# Side-chain replacements in a minibinder against an archaeal aminoglycoside phosphotransferase domain-containing protein

The target sequence, which may be one domain of the full protein: MLNDNRETILEAQRIMARLRLQIRKVRPKLVLTHGDANLANFMKDKQDRLYLTDWGDAGLGPAERDLFHFSGNQLGTFLKHYTRIRKDVEVSTPTFAFYYYRWALQEISDYSTRTFYLNRTVAEKRHSWEELKRWVPVINHTIPCLRT

The starting binder, 70 residues long: MKTKAVLIKNEDGTATLKAVIEDDGITSYILFEDKKAKVKRVLDVFKEAFPDIKVKTFPNSKNAEEVELD

Here is the predicted structure of the unmutated complex.
């Protein structure tokens, strides 16, 4: 399973390393980033104020560090609204791609660890295994379309 | 603008960070609680991102909800 996809994983790591060098040459503006800005970390109160929690991965980075989660079929719609609000931000394709690959590889690593080393119950191991099976095809099938 | 933060040191060794960030006309609300060392590291990131951020520290606060950011 992971051995069968080892070459694909290694190629994704090489692409990510190349993209990191491109980001260094682009010299993106560094801003506060959350680092894990998925929907589970957003909360609303009764006044519809939106709170963001779980800041443990916070750091200065390019805005794309928090934008890659919206890479699905709604990306065009998301970017239209985002740039209307943040008029001075240009989303960089290499920067976006870097954080997408980093995210996918981190998910593969995390679920591999949970599957083989950390989970204590059969149900937890099964869940982690199913997530791992879902994530490996993401880097395998989408890597060519994220190449710049 | 009104970018500011409150650090609340809890009795159990945790800390709570409450912040409001005003940036480019957008107001963002932050609430984060974790081990004190991690919360302080995150606050340092906020200070680097917003060097003029005003930070108040409250030792042994009993109620983070009562601490006003406005």
């Amino acid at each position: 399973m992971l051995n069968d996809n080892r070459e694909t994983i290694l190629e994704a790591q090489r692409i990510m390393a190349r993209l990191r060098l491109q980001i260094r040459k682009v010299r993106p503006k560094l801003v506060l980033t959350h680092g894990d800005a998925n929907l589970a970390n957003f909360m609303k109160d009764k006044q519809d104020r939106l709170y963001l929690t779980d800041w443990g991965d916070a750091g200065l980075g390019p805005a794309e560090r928090d934008l890659f989660h919206f890479s699905g079929n709604q990306l065009g719609t998301f970017l239209k609204h985002y740039t209307r609000i943040r008029k001075d931000v240009e989303v960089s394709t290499p920067t976006f791609a870097f954080y997408y690959y980093r995210w996918a590889l981190q998910e593969i690593s995390d679920y591999s660890t949970r599957t083989f080393y950390l989970n204590r119950t059969v149900a937890e191991k099964r869940h982690s295994w199913e997530e791992l099976k879902r994530w490996v095809p993401v880097i395998n099938h989408t890597i060519p379309c994220l190449r710049t | 603008m009104k970018t500011k933060a409150v650090l609340i040191k809890n009795e159990d060794g945790t800390a709570t960070l409450k912040a409001v960030i005003e940036d480019d006309g957008i107001t963002s609300y932050i609430l984060f609680e974790d081990k004190k060392a991690k919360v302080k590291r995150v606050l340092d990131v906020f200070k680097e991102a917003f060097p003029d951020i005003k930070v108040k520290t409250f030792p042994n606060s009993k109620n983070a909800e009562e601490v006003e950011l406005d």

The site centres on the target's stretch from R49 to L60. The binder's third strand pairs with it through backbone hydrogen bonding at target L52, while the binder's first helix lies against target L32, W55 and A58 to L60. Target I85 and R86 meet the binder around the loop between its second and third strands.

All structures and binding outcomes here are computed, not measured. Each design is built on the best one so far, called the working design, and compared with it.

## I30Y and F50I

Binder I30, in the third strand, rests on target W55, and binder F50, in the loop after the helix, rests on target L32. With I30Y and F50I, the binder is predicted to be on par with the working design, which stays as it is.

Y30 still packs against W55, but I50 has no steady contact. Elsewhere, binder L31 gains packing on target T53, and binder D23 loses its salt bridge to target R86. The aromatic ring at 50 seems dispensable here, although opposing effects could be cancelling.

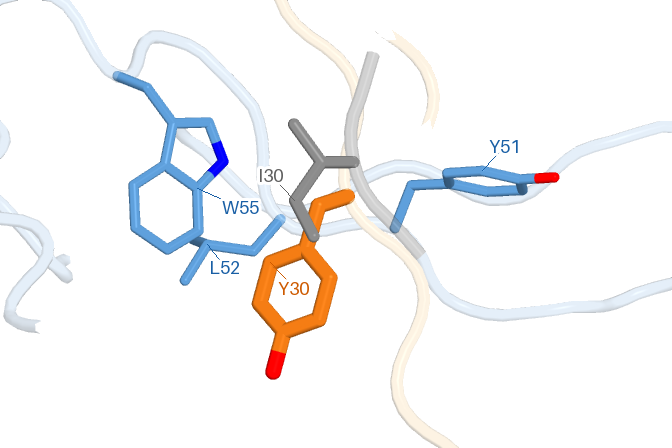
Binder I30Y beside target Y51, L52 and W55, with the old side chain gray, the new one orange and target residues blue. Throughout, dashed lines are the polar contacts of just the one model drawn; only those that persist from model to model count as bonds in the text.

## A49R and F50L

Binder A49, at the end of the helix, shares target L32 with F50. Replacing them with arginine and leucine pushes predicted binding downward, and neither change is kept.

The complex has no reliable modelled arrangement, so new contacts cannot be read. Since position 50 has already tolerated an aliphatic residue, suspicion falls on R49, a long, charged side chain placed against a leucine.

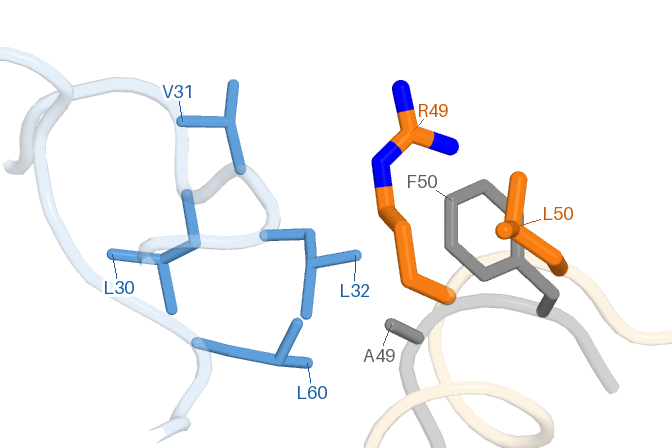
Binder A49R and F50L with target L30, V31, L32 and L60.

## I26V and E48K

Binder I26 packs against target I85, and binder E48, on the helix, against target L60. I26V with E48K likely leaves complex formation unaffected, and the working design is unchanged.

V26 only grazes I85 and R86, and K48 only grazes L60. A shorter side chain and a reversed charge pass together with little effect, suggesting that neither position demands a precise fit.

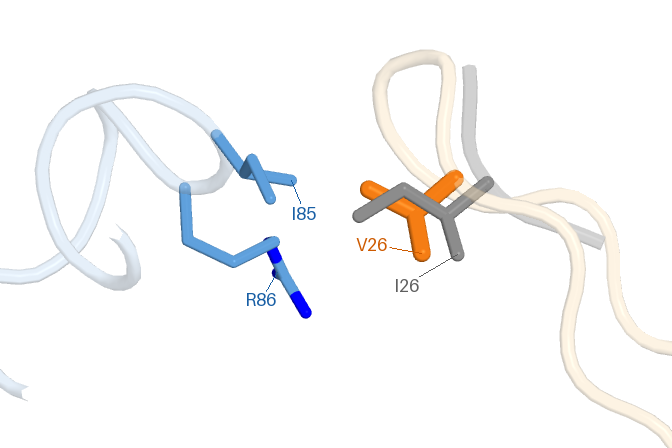
Binder I26V with target I85 and R86.

## Y29E, I30M and F46R

Binder Y29 lies against target R49 and Y51, and its backbone hydrogen-bonds to target L52. Binder I30 touches target W55, and binder F46 touches both W55 and target L32. With Y29E, I30M and F46R, binding is expected to decrease sharply, so the design is set aside.

No dependable pose emerges. Two aromatic side chains have become charged, and burying a charge against nonpolar surface costs favorable interactions with water. That is a plausible cause, though the three replacements cannot be separated.

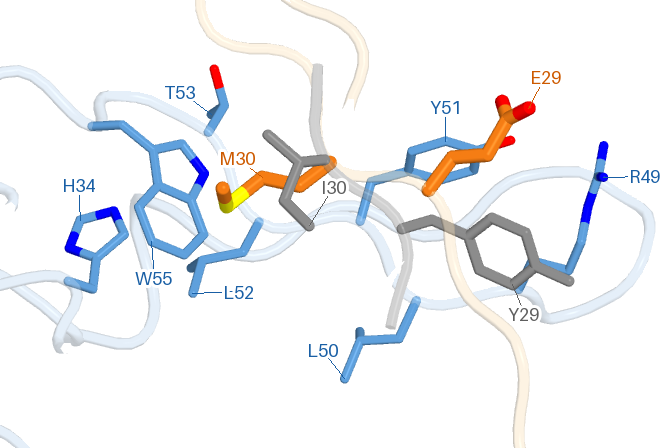
Binder I30M and Y29E, laid onto the earlier design's pose, with target H34, R49, L50, Y51, L52, T53 and W55.

## I26W, I30V and V45I

Binder I26 and I30 contact target I85 and W55 respectively, while binder V45 sits over target A58 and G59. The I26W, I30V and V45I variant likely binds about as well as the working design and is not adopted.

All three new side chains keep the same partners. Each is still hydrophobic, and these positions appear to accept some variation in size, even a tryptophan at 26.

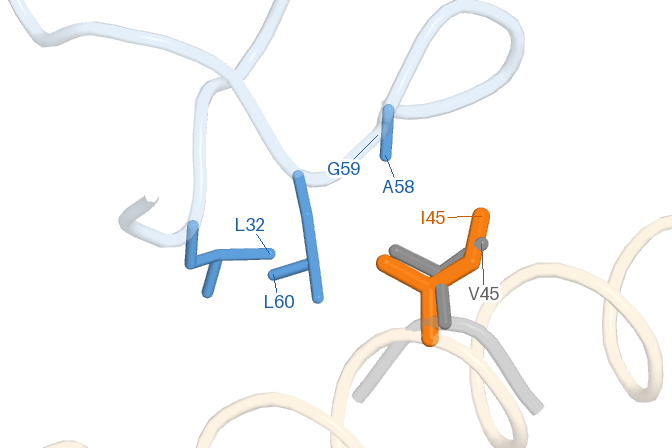
Binder V45I with target L32, A58, G59 and L60.

## I26V and F46H

This design shortens binder I26, next to target I85, and puts histidine in place of binder F46, which spans target L32 and W55. The pair moves predicted binding down and is dropped.

The binder's placement becomes uncertain. I26V was tolerated earlier, making F46H the likelier cause. Histidine keeps a ring, but a smaller, more polar one that probably suits the leucine and tryptophan surface less well.

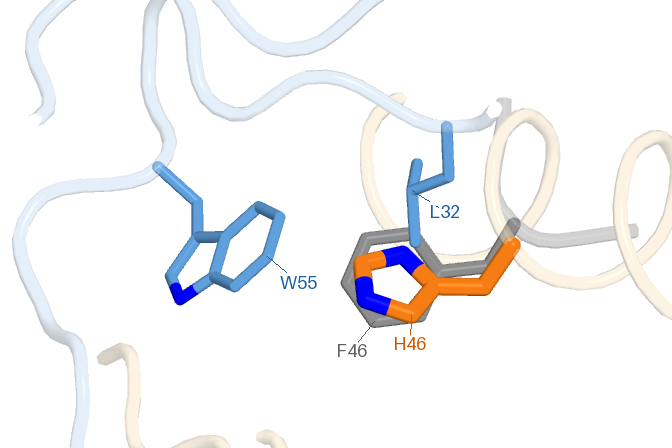
Binder F46H with target L32 and W55.

## F32Y and F50Y

Binder F32 covers target D54, W55 and G56, and binder F50 touches target L32. Changing both to tyrosine likely favors complex formation, and this becomes the working design.

Both tyrosines retain the earlier packing. Their hydroxyl groups may suit partly exposed positions, but no new hydrogen bond to the target appears. The contacts do not explain the gain or show which replacement supplies it.

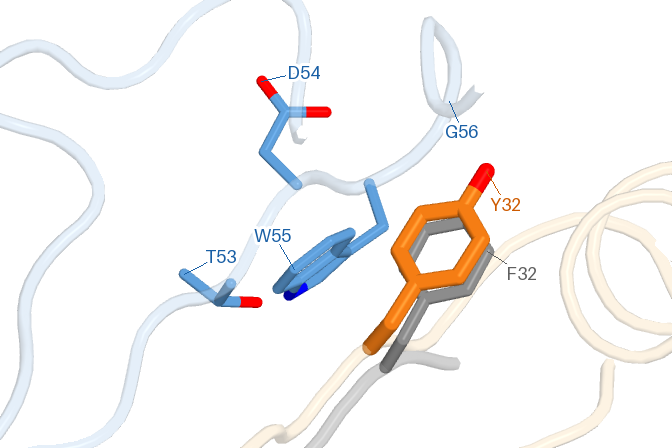
Binder F32Y with target T53, D54, W55 and G56.

## F46R and A49R

Binder F46 and A49 both meet target L32, and F46 also reaches target W55. Once both become arginine, binding is expected to fall far below that of the working design, which is retained.

The model cannot place the binder with confidence. Two positive charges would face one hydrophobic patch, and each has already appeared in a design that lost ground. This face of the helix probably needs to stay nonpolar.

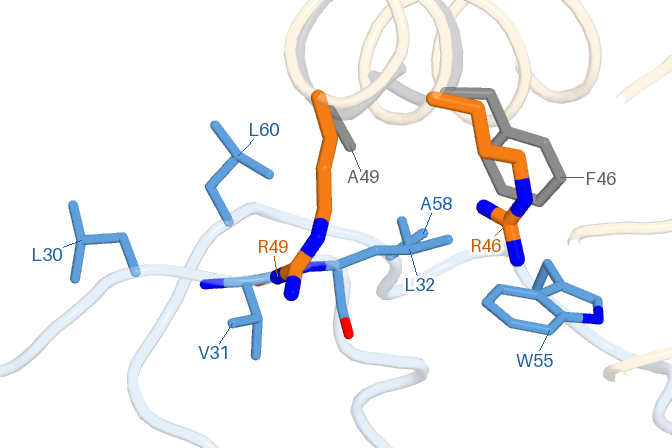
Binder F46R and A49R, laid onto the earlier design's pose, with target L30, V31, L32, W55, A58 and L60.

## D23I, I30A and E48K

In the working design, binder D23 in the second strand has no steady target contact, binder I30 packs on target W55, and binder E48 on target L60. D23I, I30A and E48K together give a likely better binder, and all three are carried forward.

I23 now packs against target R86, whose long side chain offers nonpolar surface as well as charge. A30 still touches W55, and K48 brushes L60. E48K was part of an earlier neutral pair, so the new packing at 23 or the reduced bulk at 30 seems the likelier source.

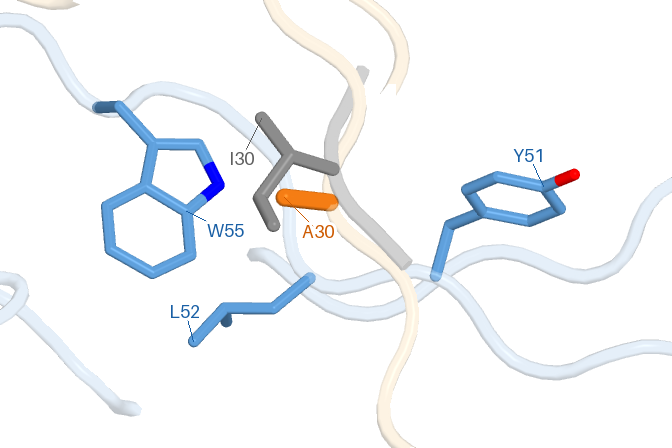
Binder I30A with target Y51, L52 and W55.

## D24N and I26V

Binder D24, in the loop, sits near the like charge of target D88, while binder I26 rests on target I85. D24N with I26V pushes predicted binding upward, and both enter the working design.

N24 hydrogen-bonds to the backbone of I85, and V26 keeps its packing there. Asparagine resembles aspartate in shape, but is uncharged and can donate a hydrogen bond. Relieving repulsion while adding that bond is a reasonable explanation, although D24N is not tried alone.

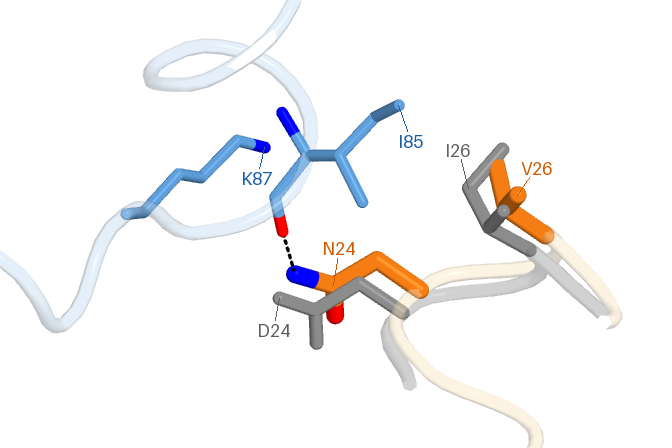
Binder D24N and I26V with target I85 and K87.

## N24S, E66Q and E68K

Binder N24 bonds to the backbone of target I85. Near the binder's C-terminus, E66 has no steady partner and E68 forms a salt bridge with target R49. N24S, E66Q and E68K likely make little difference to complex formation and are not kept.

S24 preserves the hydrogen bond and also packs on I85. Neither Q66 nor K68 holds a contact, and binder L31 loses its packing on target T53. Serine can apparently stand in for asparagine, and the salt bridge seems to contribute little.

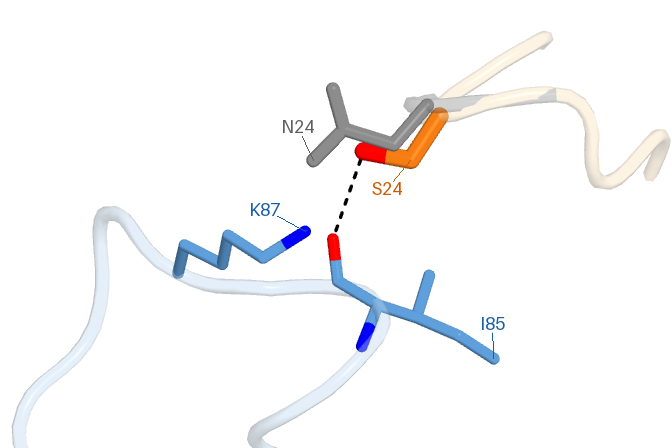
Binder N24S with target I85 and K87.

## V26D and L31A

Binder V26 touches target I85. Binder L31 packs against target Y51 and T53, with its backbone bonded to target L52. With V26D and L31A, binding is expected to drop steeply, and the working design stands.

No trustworthy pose is found. Aspartate brings charge to a hydrophobic contact, and alanine removes most of a side chain that covers the paired strands. Both also favor strand structure less than the residues they replace, so either could be responsible.

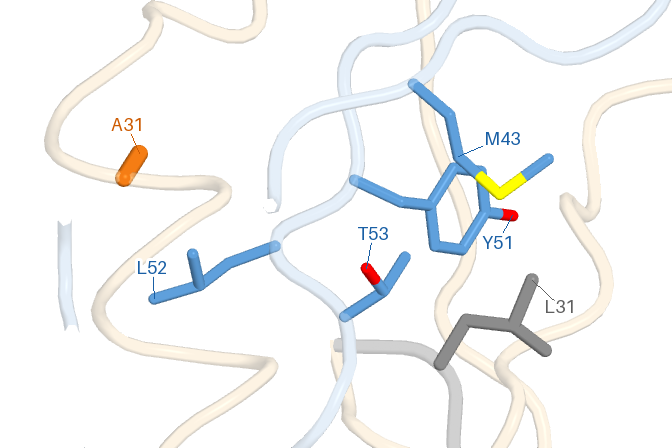
Binder L31A, laid onto the earlier design's pose, with target M43, Y51, L52 and T53.

## I23M and A30I

Binder I23 now lies against target I85 and R86, and binder A30 against target W55. I23M with A30I likely makes a much poorer binder, and both are discarded.

M23 touches only R86, while I30 still packs on W55. Binder L31 loses target T53, and the salt bridge from binder E68 disappears. Extra bulk at 30 may shift the strand, or the lost I85 contact may matter. Earlier designs accommodated I30, however, and these contacts do not fully explain so large a drop.

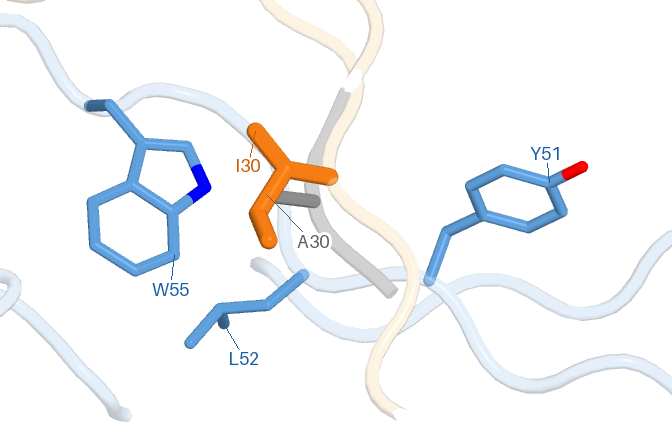
Binder A30I with target Y51, L52 and W55.

## L31V and E68Q

Binder L31 covers target Y51 and T53, and binder E68 pairs with target R49. L31V and E68Q move predicted binding neither up nor down, so the working design remains.

V31 keeps the Y51 packing and the backbone bond to target L52, and its contact with T53 becomes a backbone hydrogen bond. Valine suits strands and probably retains enough nonpolar surface. Q68 has no steady contact, again suggesting that the salt bridge is optional.

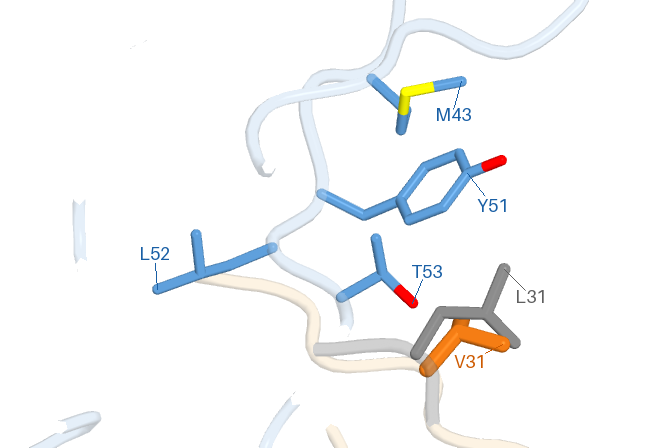
Binder L31V with target M43, Y51, L52 and T53.

## T3V and N63D

Binder T3 and N63 are loop residues without steady target contacts. T3V and N63D likely leave complex formation unaffected and are not carried forward.

The new residues make no lasting contacts either. Binder K48 loses its packing on target L60 and binder E68 its salt bridge, consistent with both interactions being peripheral.

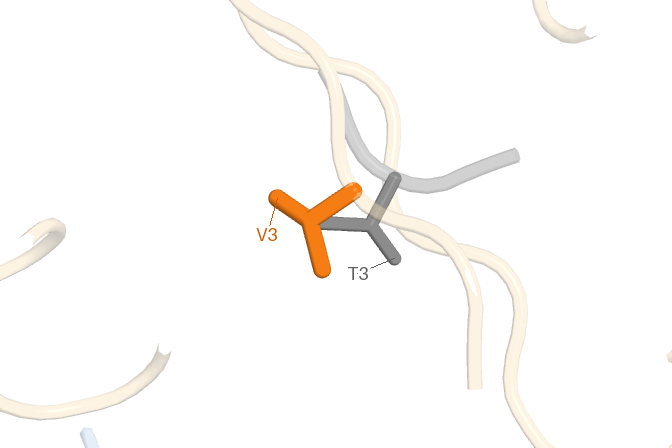
Binder T3V, with no target residue close enough to be drawn.

## A30V and Y32L

Binder A30 and Y32 both touch target W55, and Y32 also extends over target D54 and G56. With A30V and Y32L, binding is expected to decrease greatly, and the working design is kept.

V30 still meets W55, and L32 of the binder reaches D54 and W55 but not G56. A flat ring may cover this glycine-containing loop better than a branched side chain can. Valine at 30 was tolerated earlier, but this is the second large drop involving enlargement of A30, so both replacements remain suspects.

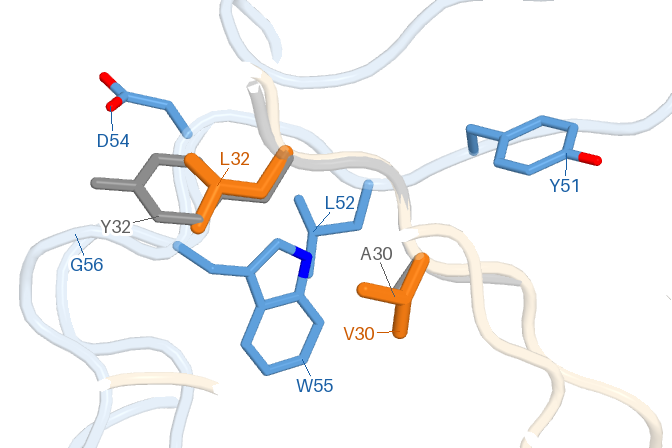
Binder Y32L and A30V with target Y51, L52, D54, W55 and G56.

## The best design

The best design overall carries D23I, D24N, I26V, I30A, F32Y, E48K and F50Y. It is predicted to bind far better than the start, with a confidently modelled interface.

Its sequence: MKTKAVLIKNEDGTATLKAVIEINGVTSYALYEDKKAKVKRVLDVFKKAYPDIKVKTFPNSKNAEEVELD

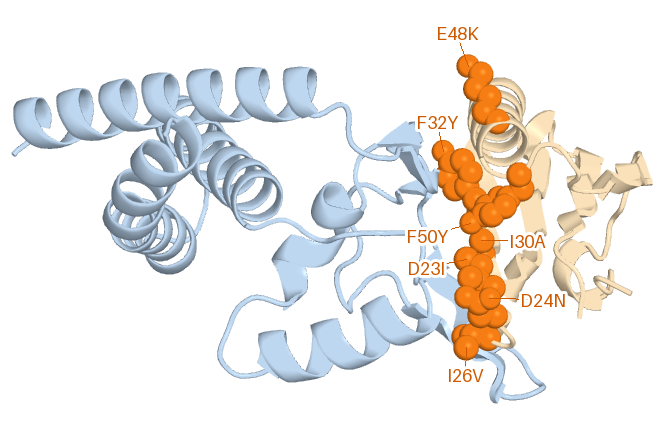
The whole final complex, with the target pale blue, the binder pale orange and side chains that differ from the start as orange spheres.

## What this target wants from a binder

The predictions favor a strand paired with target L52, carrying tyrosine at binder 29 and leucine or valine at 31 against target Y51. Around target W55, they favor an aromatic residue at binder 32 and, in the later designs, alanine at 30, though larger residues pass there earlier.

On the helix, the favored arrangement has phenylalanine at binder 46, alanine at 49 and tyrosine at 50 against target L32, with valine at 42 and valine or isoleucine at 45 alongside. Near target I85 and R86, it has isoleucine at binder 23, an uncharged hydrogen-bonding residue at 24 and a hydrophobic one at 26. Binder 48 and 68 appear permissive.

The predictions argue against charge at binder 26, 29, 46 or 49, histidine at 46, alanine at 31, leucine at 32 and enlarging A30 once it is in place. Each of these was tried alongside other replacements, so the evidence is strongest where it recurs, in keeping the helix nonpolar against target L32 and W55.